Engineer: How does this nanobody sit on its target, an S1 motif domain-containing protein from Acidimicrobiales?

Target: MVEGTVVRVDKDEVLLDIGYKSEGVIPPRELPIRNGVDPSEIFAVGEKIEAVVLQREDKEGRLVLSKKRAQYERAWGGNRGDQRG

Starting nanobody: QVQLQESGGGLEQPGGSLRLSCATSGVTSGINLIGWYRQAPGKQRELVATFSRRKGPNYADFVEGRFTISRDNAKNTVYLQMNGLRPEDTAVYYCHALVRTTPLGDFEDYWGQGTQVTVSS

Structure prediction before any mutation:
Amino acid sequence: MVEGTVVRVDKDEVLLDIGYKSEGVIPPRELPIRNGVDPSEIFAVGEKIEAVVLQREDKEGRLVLSKKRAQYERAWGGNRGDQRG
Amino acid sequence: QVQLQESGGGLEQPGGSLRLSCATSGVTSGINLIGWYRQAPGKQRELVATFSRRKGPNYADFVEGRFTISRDNAKNTVYLQMNGLRPEDTAVYYCHALVRTTPLGDFEDYWGQGTQVTVSS
């Protein structure tokens, strides 16, 4: 779990500043929103959100994050058996 | 528990009008996004219109100015005024709400059971 501050919200991604000069990106499918919803309707620059790291590196050297996974893991209290989202 | 109750569906002629209502209850932290989706037979459920706390109303392109979403905060009710109805608007219309559950950006989504809108051709 990482906490970040939203620094940019686009239709294609939400970009977080996660501290220590690191950036993370949440792709649209990893946001808790339905198809057709613009992420800017839900998230704003300056908000703090918590996410899980899915991948340490994309092609641009950013962490790939998931808000869906973070929410799922919190709901299950870290119980990690055979899980589905 | 959050509950959504739709009403206002029915049968109309092309060019006619209907007003859908979605009454909400059980919300303690407010609703961040509420809106309408529709699903026609053999098609995927698709967004029609949303009303967000941040930006107000937003519409799918196919709406073409025919539908208006509005909110009555005193009644905890969201409306979809549907004008200029076409046979292709025939679908089950679902109310959907997205509710923030934590300060760090967790959300839960809630659905109504749907209301049938039928536009004869």

Analyst: Numbering each chain sequentially, CDR1 and CDR2 meet the target's helix around Glu41 and Ile42. CDR3 stretches from that helix to target Glu47, Glu50, Lys67 and Arg74, while the framework touches the target's Arg34 loop. All structures and outcomes here are computed, with none measured experimentally.

Engineer: Evaluate p.Leu98Ile + p.Arg100Lys in CDR3: better, worse or equivalent?

Analyst: Equivalent, by prediction. Leu98 packs against target Ile42 and Arg100 forms a salt bridge with target Glu47. Both substitutions conserve the chemistry, but the mutant's placement is uncertain.

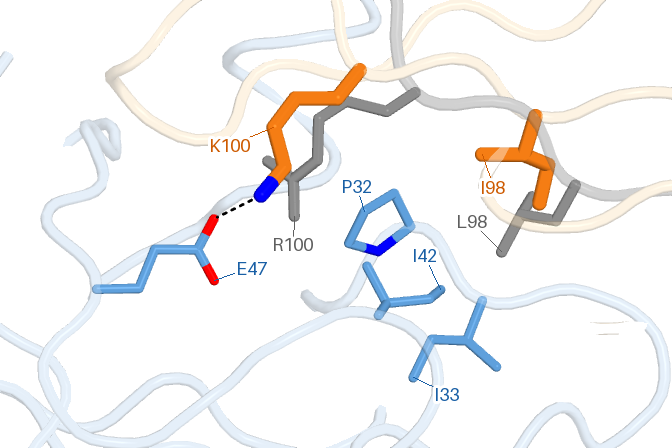
p.Leu98Ile + p.Arg100Lys near target Ile42 and Glu47, with old side chains gray, new ones orange and target residues blue. Dashes in these pictures mark polar contacts in a single prediction; the text counts only contacts that most of the models share.

Engineer: Say whether p.Glu108Met in CDR3 raises binding.

Analyst: It doesn't; predicted binding is flat. Glu108 has no consistent contact, and methionine only grazes target Gln71.

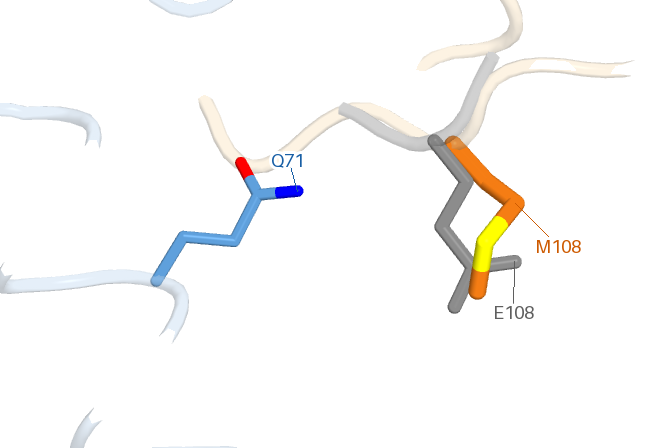
p.Glu108Met beside target Gln71.

Engineer: Imagine only p.Leu104Tyr changes, in CDR3. How does affinity compare?

Analyst: Comparable, in the prediction. Tyrosine trades packing on target Glu3 and Lys48 for Arg74. Backbone hydrogen bonds to target Glu50 and Lys67 persist, which may explain the tolerance.

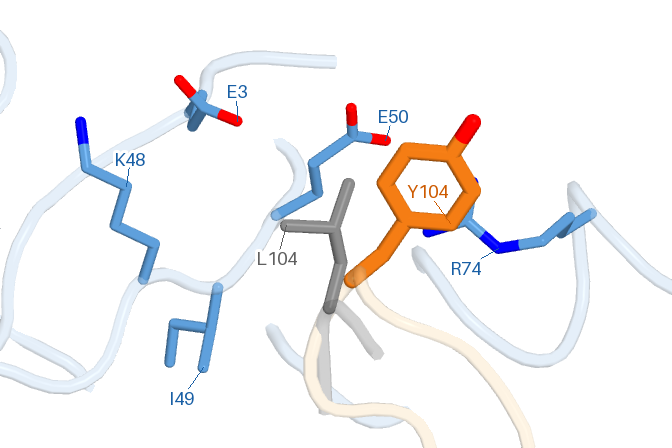
p.Leu104Tyr with target Glu3, Lys48, Glu50 and Arg74.

Engineer: Does p.Thr50Ser + p.Arg54Tyr in CDR2 gain or lose affinity?

Analyst: Neither; modelled affinity is conserved. Serine loses threonine's hydrogen bond to target Glu41. Tyrosine replaces arginine's salt bridge to target Glu47 with a hydrogen bond and spreads across Glu41 to Ala44. Gains and losses may cancel.

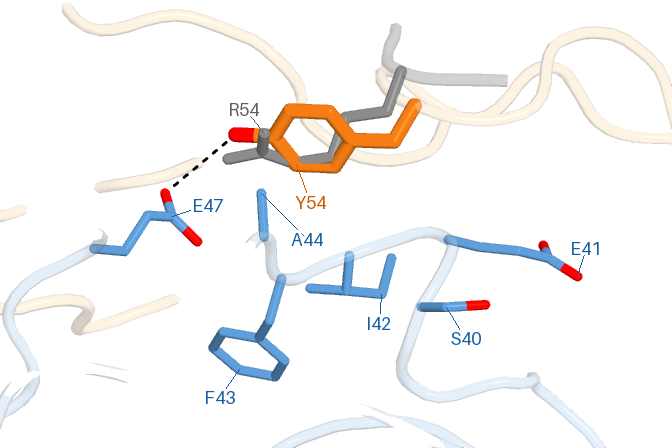
p.Arg54Tyr with target Ser40 to Ala44 and Glu47.

Engineer: Evaluate p.Thr50Ala.

Analyst: An equivalent binder, as computed. Alanine cannot keep the hydrogen bond to target Glu41, so that bond looks dispensable.

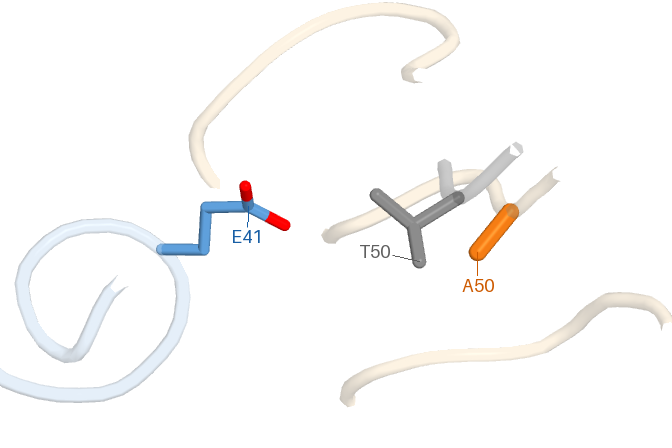
p.Thr50Ala near target Glu41.

Engineer: Does p.Asp106Asn in CDR3 raise binding?

Analyst: No, it lowers predicted binding. Asp106 forms salt bridges with target Lys67 and Arg74. Asparagine is similar in shape but neutral, so charge probably matters, though the mutant has no reliable pose.

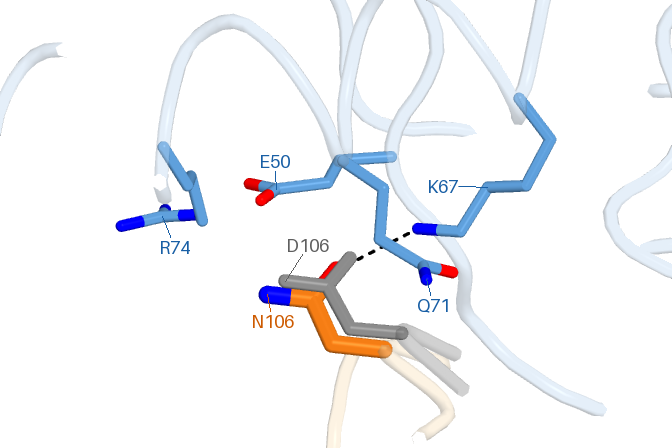
p.Asp106Asn with target Lys67, Gln71 and Arg74.

Engineer: Imagine p.Asn32Gln + p.Arg54Leu, in CDR1 and CDR2. How does affinity compare?

Analyst: Higher predicted affinity, making this the best design so far. Leucine gives up arginine's bonds to target Glu47 and the Ile42 backbone but packs along Glu41, Ile42, Phe43 and Ala44. Gln32 brushes that helix, where Asn32 has no lasting contact. Nonpolar packing may help, but the pair shares the credit.

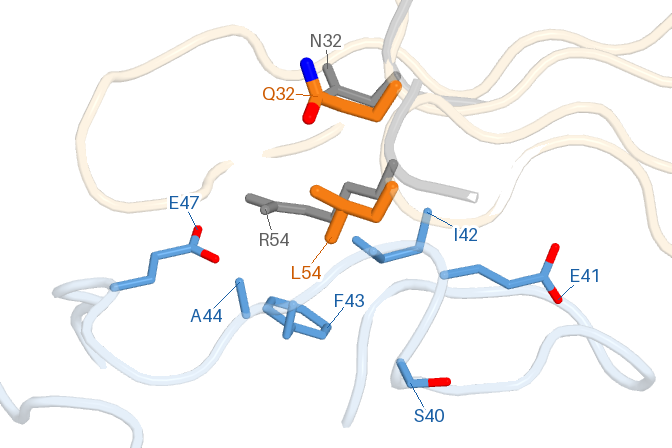
p.Asn32Gln + p.Arg54Leu with target Ser40 to Ala44 and Glu47.

Engineer: From that design, does p.Leu54Gln gain or lose affinity?

Analyst: It is predicted to lose affinity. Glutamine hydrogen-bonds to the target backbone from Glu41 to Phe43 but packs only on Glu41. Those bonds apparently cannot replace leucine's broader packing.

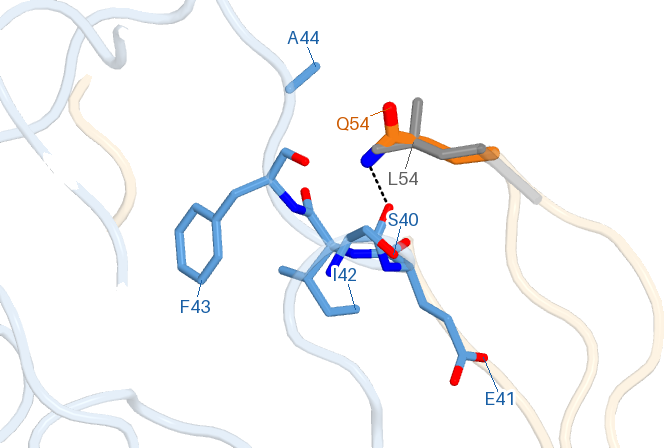
p.Leu54Gln with target Ser40 to Ala44.

Engineer: Evaluate p.Arg100Phe + p.Asp106Trp.

Analyst: A far worse binder, by prediction, with no dependable pose. Aromatic rings cannot make the salt bridges to target Glu47, Lys67 and Arg74, a likely cause, though the two effects aren't separable.

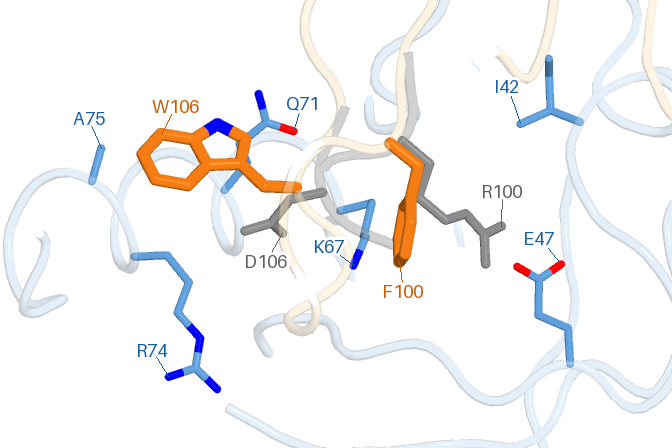
p.Arg100Phe + p.Asp106Trp with target Glu47, Lys67 and Arg74.

Engineer: Say whether p.Ser52Leu + p.Lys55Arg in CDR2 raises binding.

Analyst: It doesn't; computed binding falls. Ser52 lies against target Glu41, and Lys55 against Ser40 and Glu41. Larger side chains may crowd the helix, but the mutant's position is unresolved.

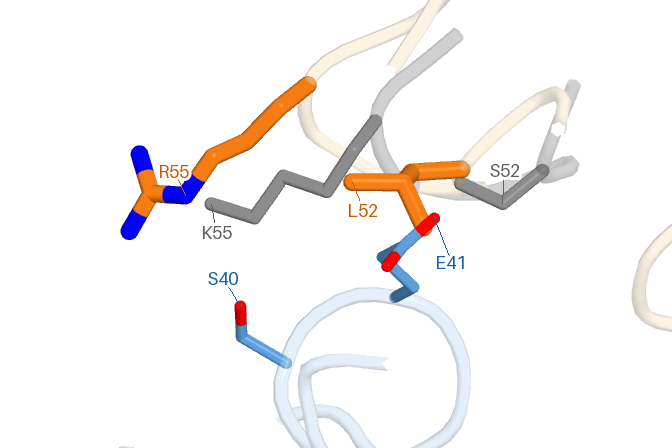
p.Ser52Leu + p.Lys55Arg laid onto the earlier design's pose, near target Ser40 and Glu41.

Engineer: Imagine just p.Phe107Leu, in CDR3. How does affinity compare?

Analyst: Much higher predicted affinity, and it becomes the best design so far. Like phenylalanine, leucine packs on target Pro32, Ile42 and Phe43 and keeps a backbone hydrogen bond to Gln71. It may fit this hydrophobic patch more comfortably, but the contacts don't explain the gain.

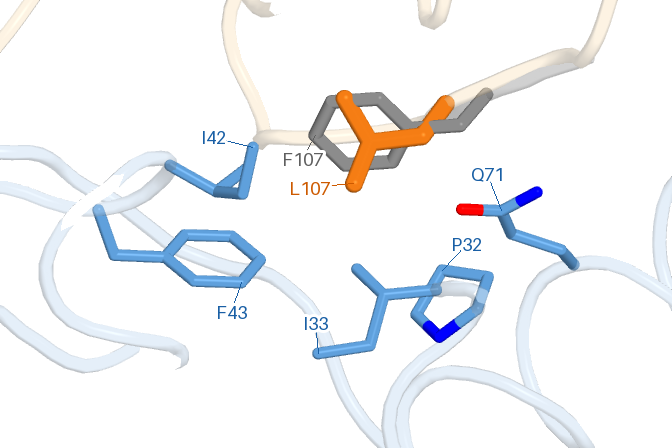
p.Phe107Leu with target Pro32, Ile42, Phe43 and Gln71.

Engineer: With Leu107 kept, does p.Leu54Arg + p.Arg100Asn gain or lose affinity?

Analyst: It loses a great deal of modelled affinity. Arg54 regains its salt bridge to target Glu47 but drops the packing on Phe43 and Ala44. Asn100 makes no stable contact, and binder Arg53 also loses a bridge to Glu47. Either substitution could contribute.

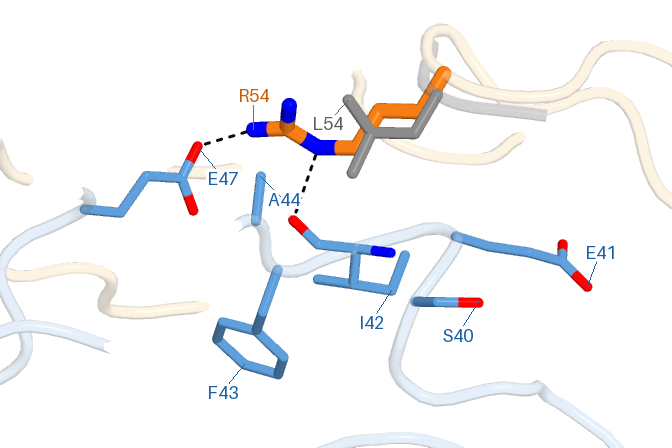
p.Leu54Arg with target Ser40 to Ala44 and Glu47.

Engineer: Evaluate p.Arg100Val on its own.

Analyst: A worse binder, as predicted. Short, neutral valine loses the salt bridge to target Glu47 and finds no replacement, suggesting that this position needs reach and positive charge.

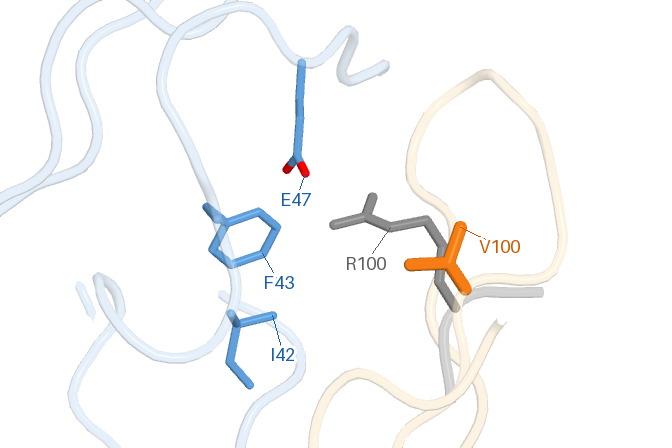
p.Arg100Val near target Ile42, Phe43 and Glu47.

Engineer: Does p.Asp109Met in CDR3 raise binding?

Analyst: It does, in the model, giving a new best design so far. Asp109 starts out in a salt bridge with target Arg34 but by now hardly reaches it. Methionine packs on target Pro32 and Ile33, plausibly extending the hydrophobic contact near binder Leu107. Framework Tyr37 also gains a hydrogen bond to the target's Asn35 backbone.

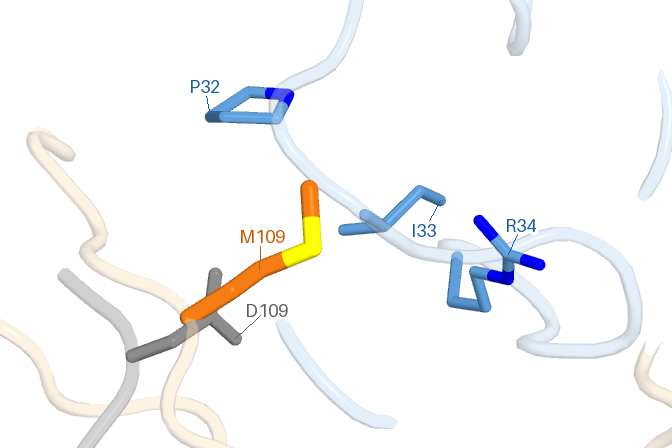
p.Asp109Met with target Pro32, Ile33 and Arg34.

Engineer: Imagine adding p.Ser52Lys to that design. How does affinity compare?

Analyst: Far lower predicted affinity, and no trustworthy pose. Lysine might seem to complement target Glu41, but serine already sits against it, so room is probably short.

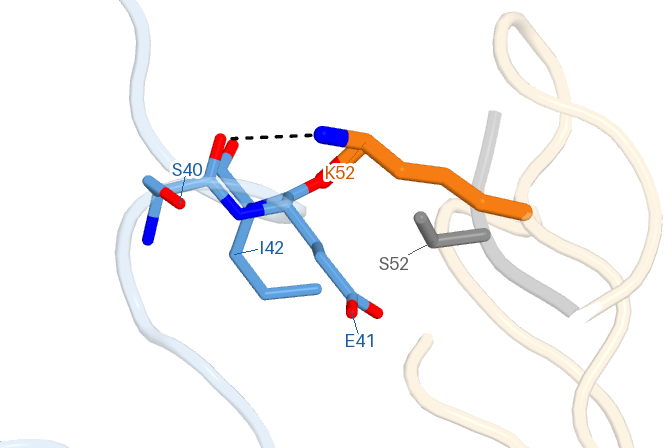
p.Ser52Lys with target Ser40, Glu41 and Ile42.

Engineer: Does p.Leu98Met gain or lose affinity?

Analyst: It loses affinity, as computed. Methionine keeps leucine's packing on target Ile33 and Ile42 and adds Arg34 and Val37, but binder Met109 shifts off target Pro32. Disturbing that neighbor may outweigh the extra contacts.

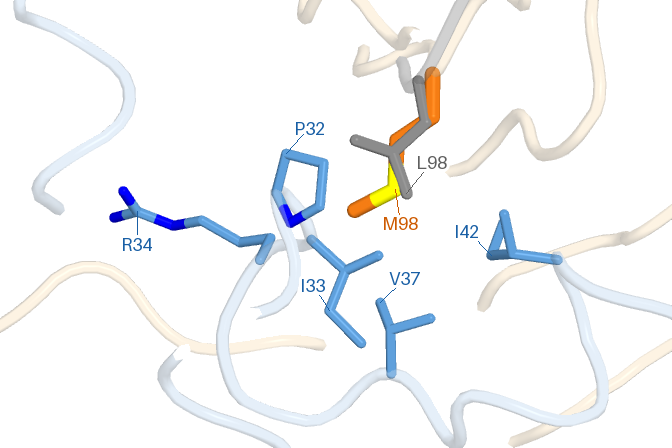
p.Leu98Met with target Ile33, Arg34, Val37 and Ile42.

Engineer: Evaluate p.Thr50Arg.

Analyst: A worse predicted binder. Thr50 now only skims target Glu41, and arginine forms a salt bridge there. However, framework Tyr37 and Leu47 lose their contacts with target Asn35 and Gly36, so its bulk may displace the framework.

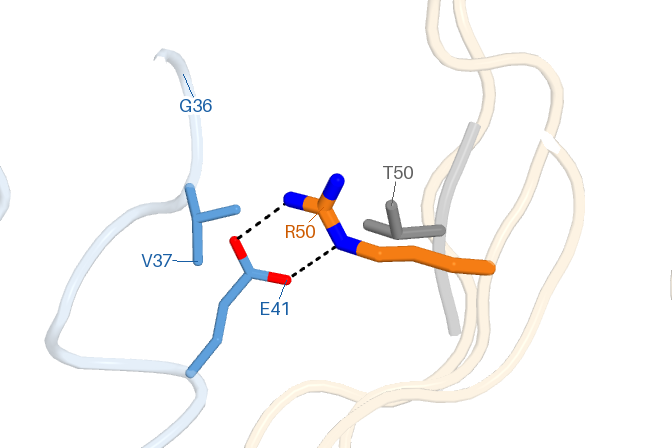
p.Thr50Arg with target Gly36, Val37 and Glu41.

Engineer: Say whether p.Lys55Glu raises binding.

Analyst: It doesn't; predicted binding drops sharply. Lys55 rests on target Ser40 and Glu41, and Glu41 would plausibly repel a glutamate. The mutant's pose is too uncertain to confirm this.

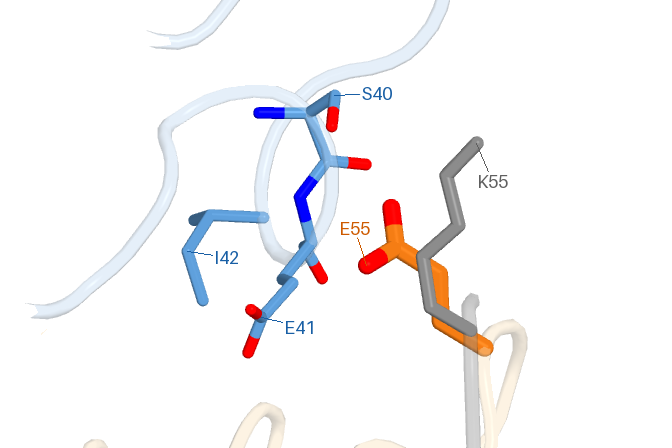
p.Lys55Glu laid onto the earlier design's pose, near target Ser40, Glu41 and Ile42.

Engineer: Which design is best overall?

Analyst: The one carrying p.Asn32Gln + p.Arg54Leu + p.Phe107Leu + p.Asp109Met. It is predicted to bind far better than the start, with a confidently modelled interface.

Final nanobody: QVQLQESGGGLEQPGGSLRLSCATSGVTSGIQLIGWYRQAPGKQRELVATFSRLKGPNYADFVEGRFTISRDNAKNTVYLQMNGLRPEDTAVYYCHALVRTTPLGDLEMYWGQGTQVTVSS

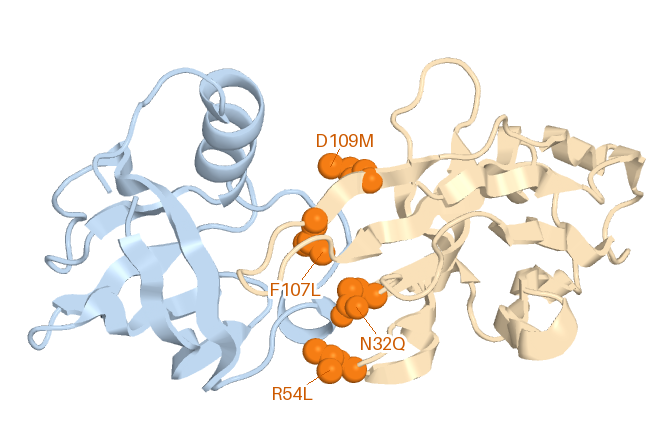
The final complex, with the target pale blue, the binder pale orange and side chains that differ from the start as orange spheres.

Engineer: What does this target want from a binder?

Analyst: The predictions favor aliphatic side chains over target Pro32, Ile33, Ile42 and Phe43: leucines at binder positions 54, 98 and 107, and methionine at 109. Around these, they favor complementary charges, with binder Arg100 facing target Glu47, Asp106 between target Lys67 and Arg74, and Lys55 by target Glu41. Binder position 104 supplies backbone hydrogen bonds with either leucine or tyrosine.

They favor keeping binder positions 50 and 52 small, and disfavor neutralizing 100 or 106, an acid at 55, or glutamine at 54. An added salt bridge or extra packing can still lower predicted affinity, apparently when it disrupts neighboring contacts.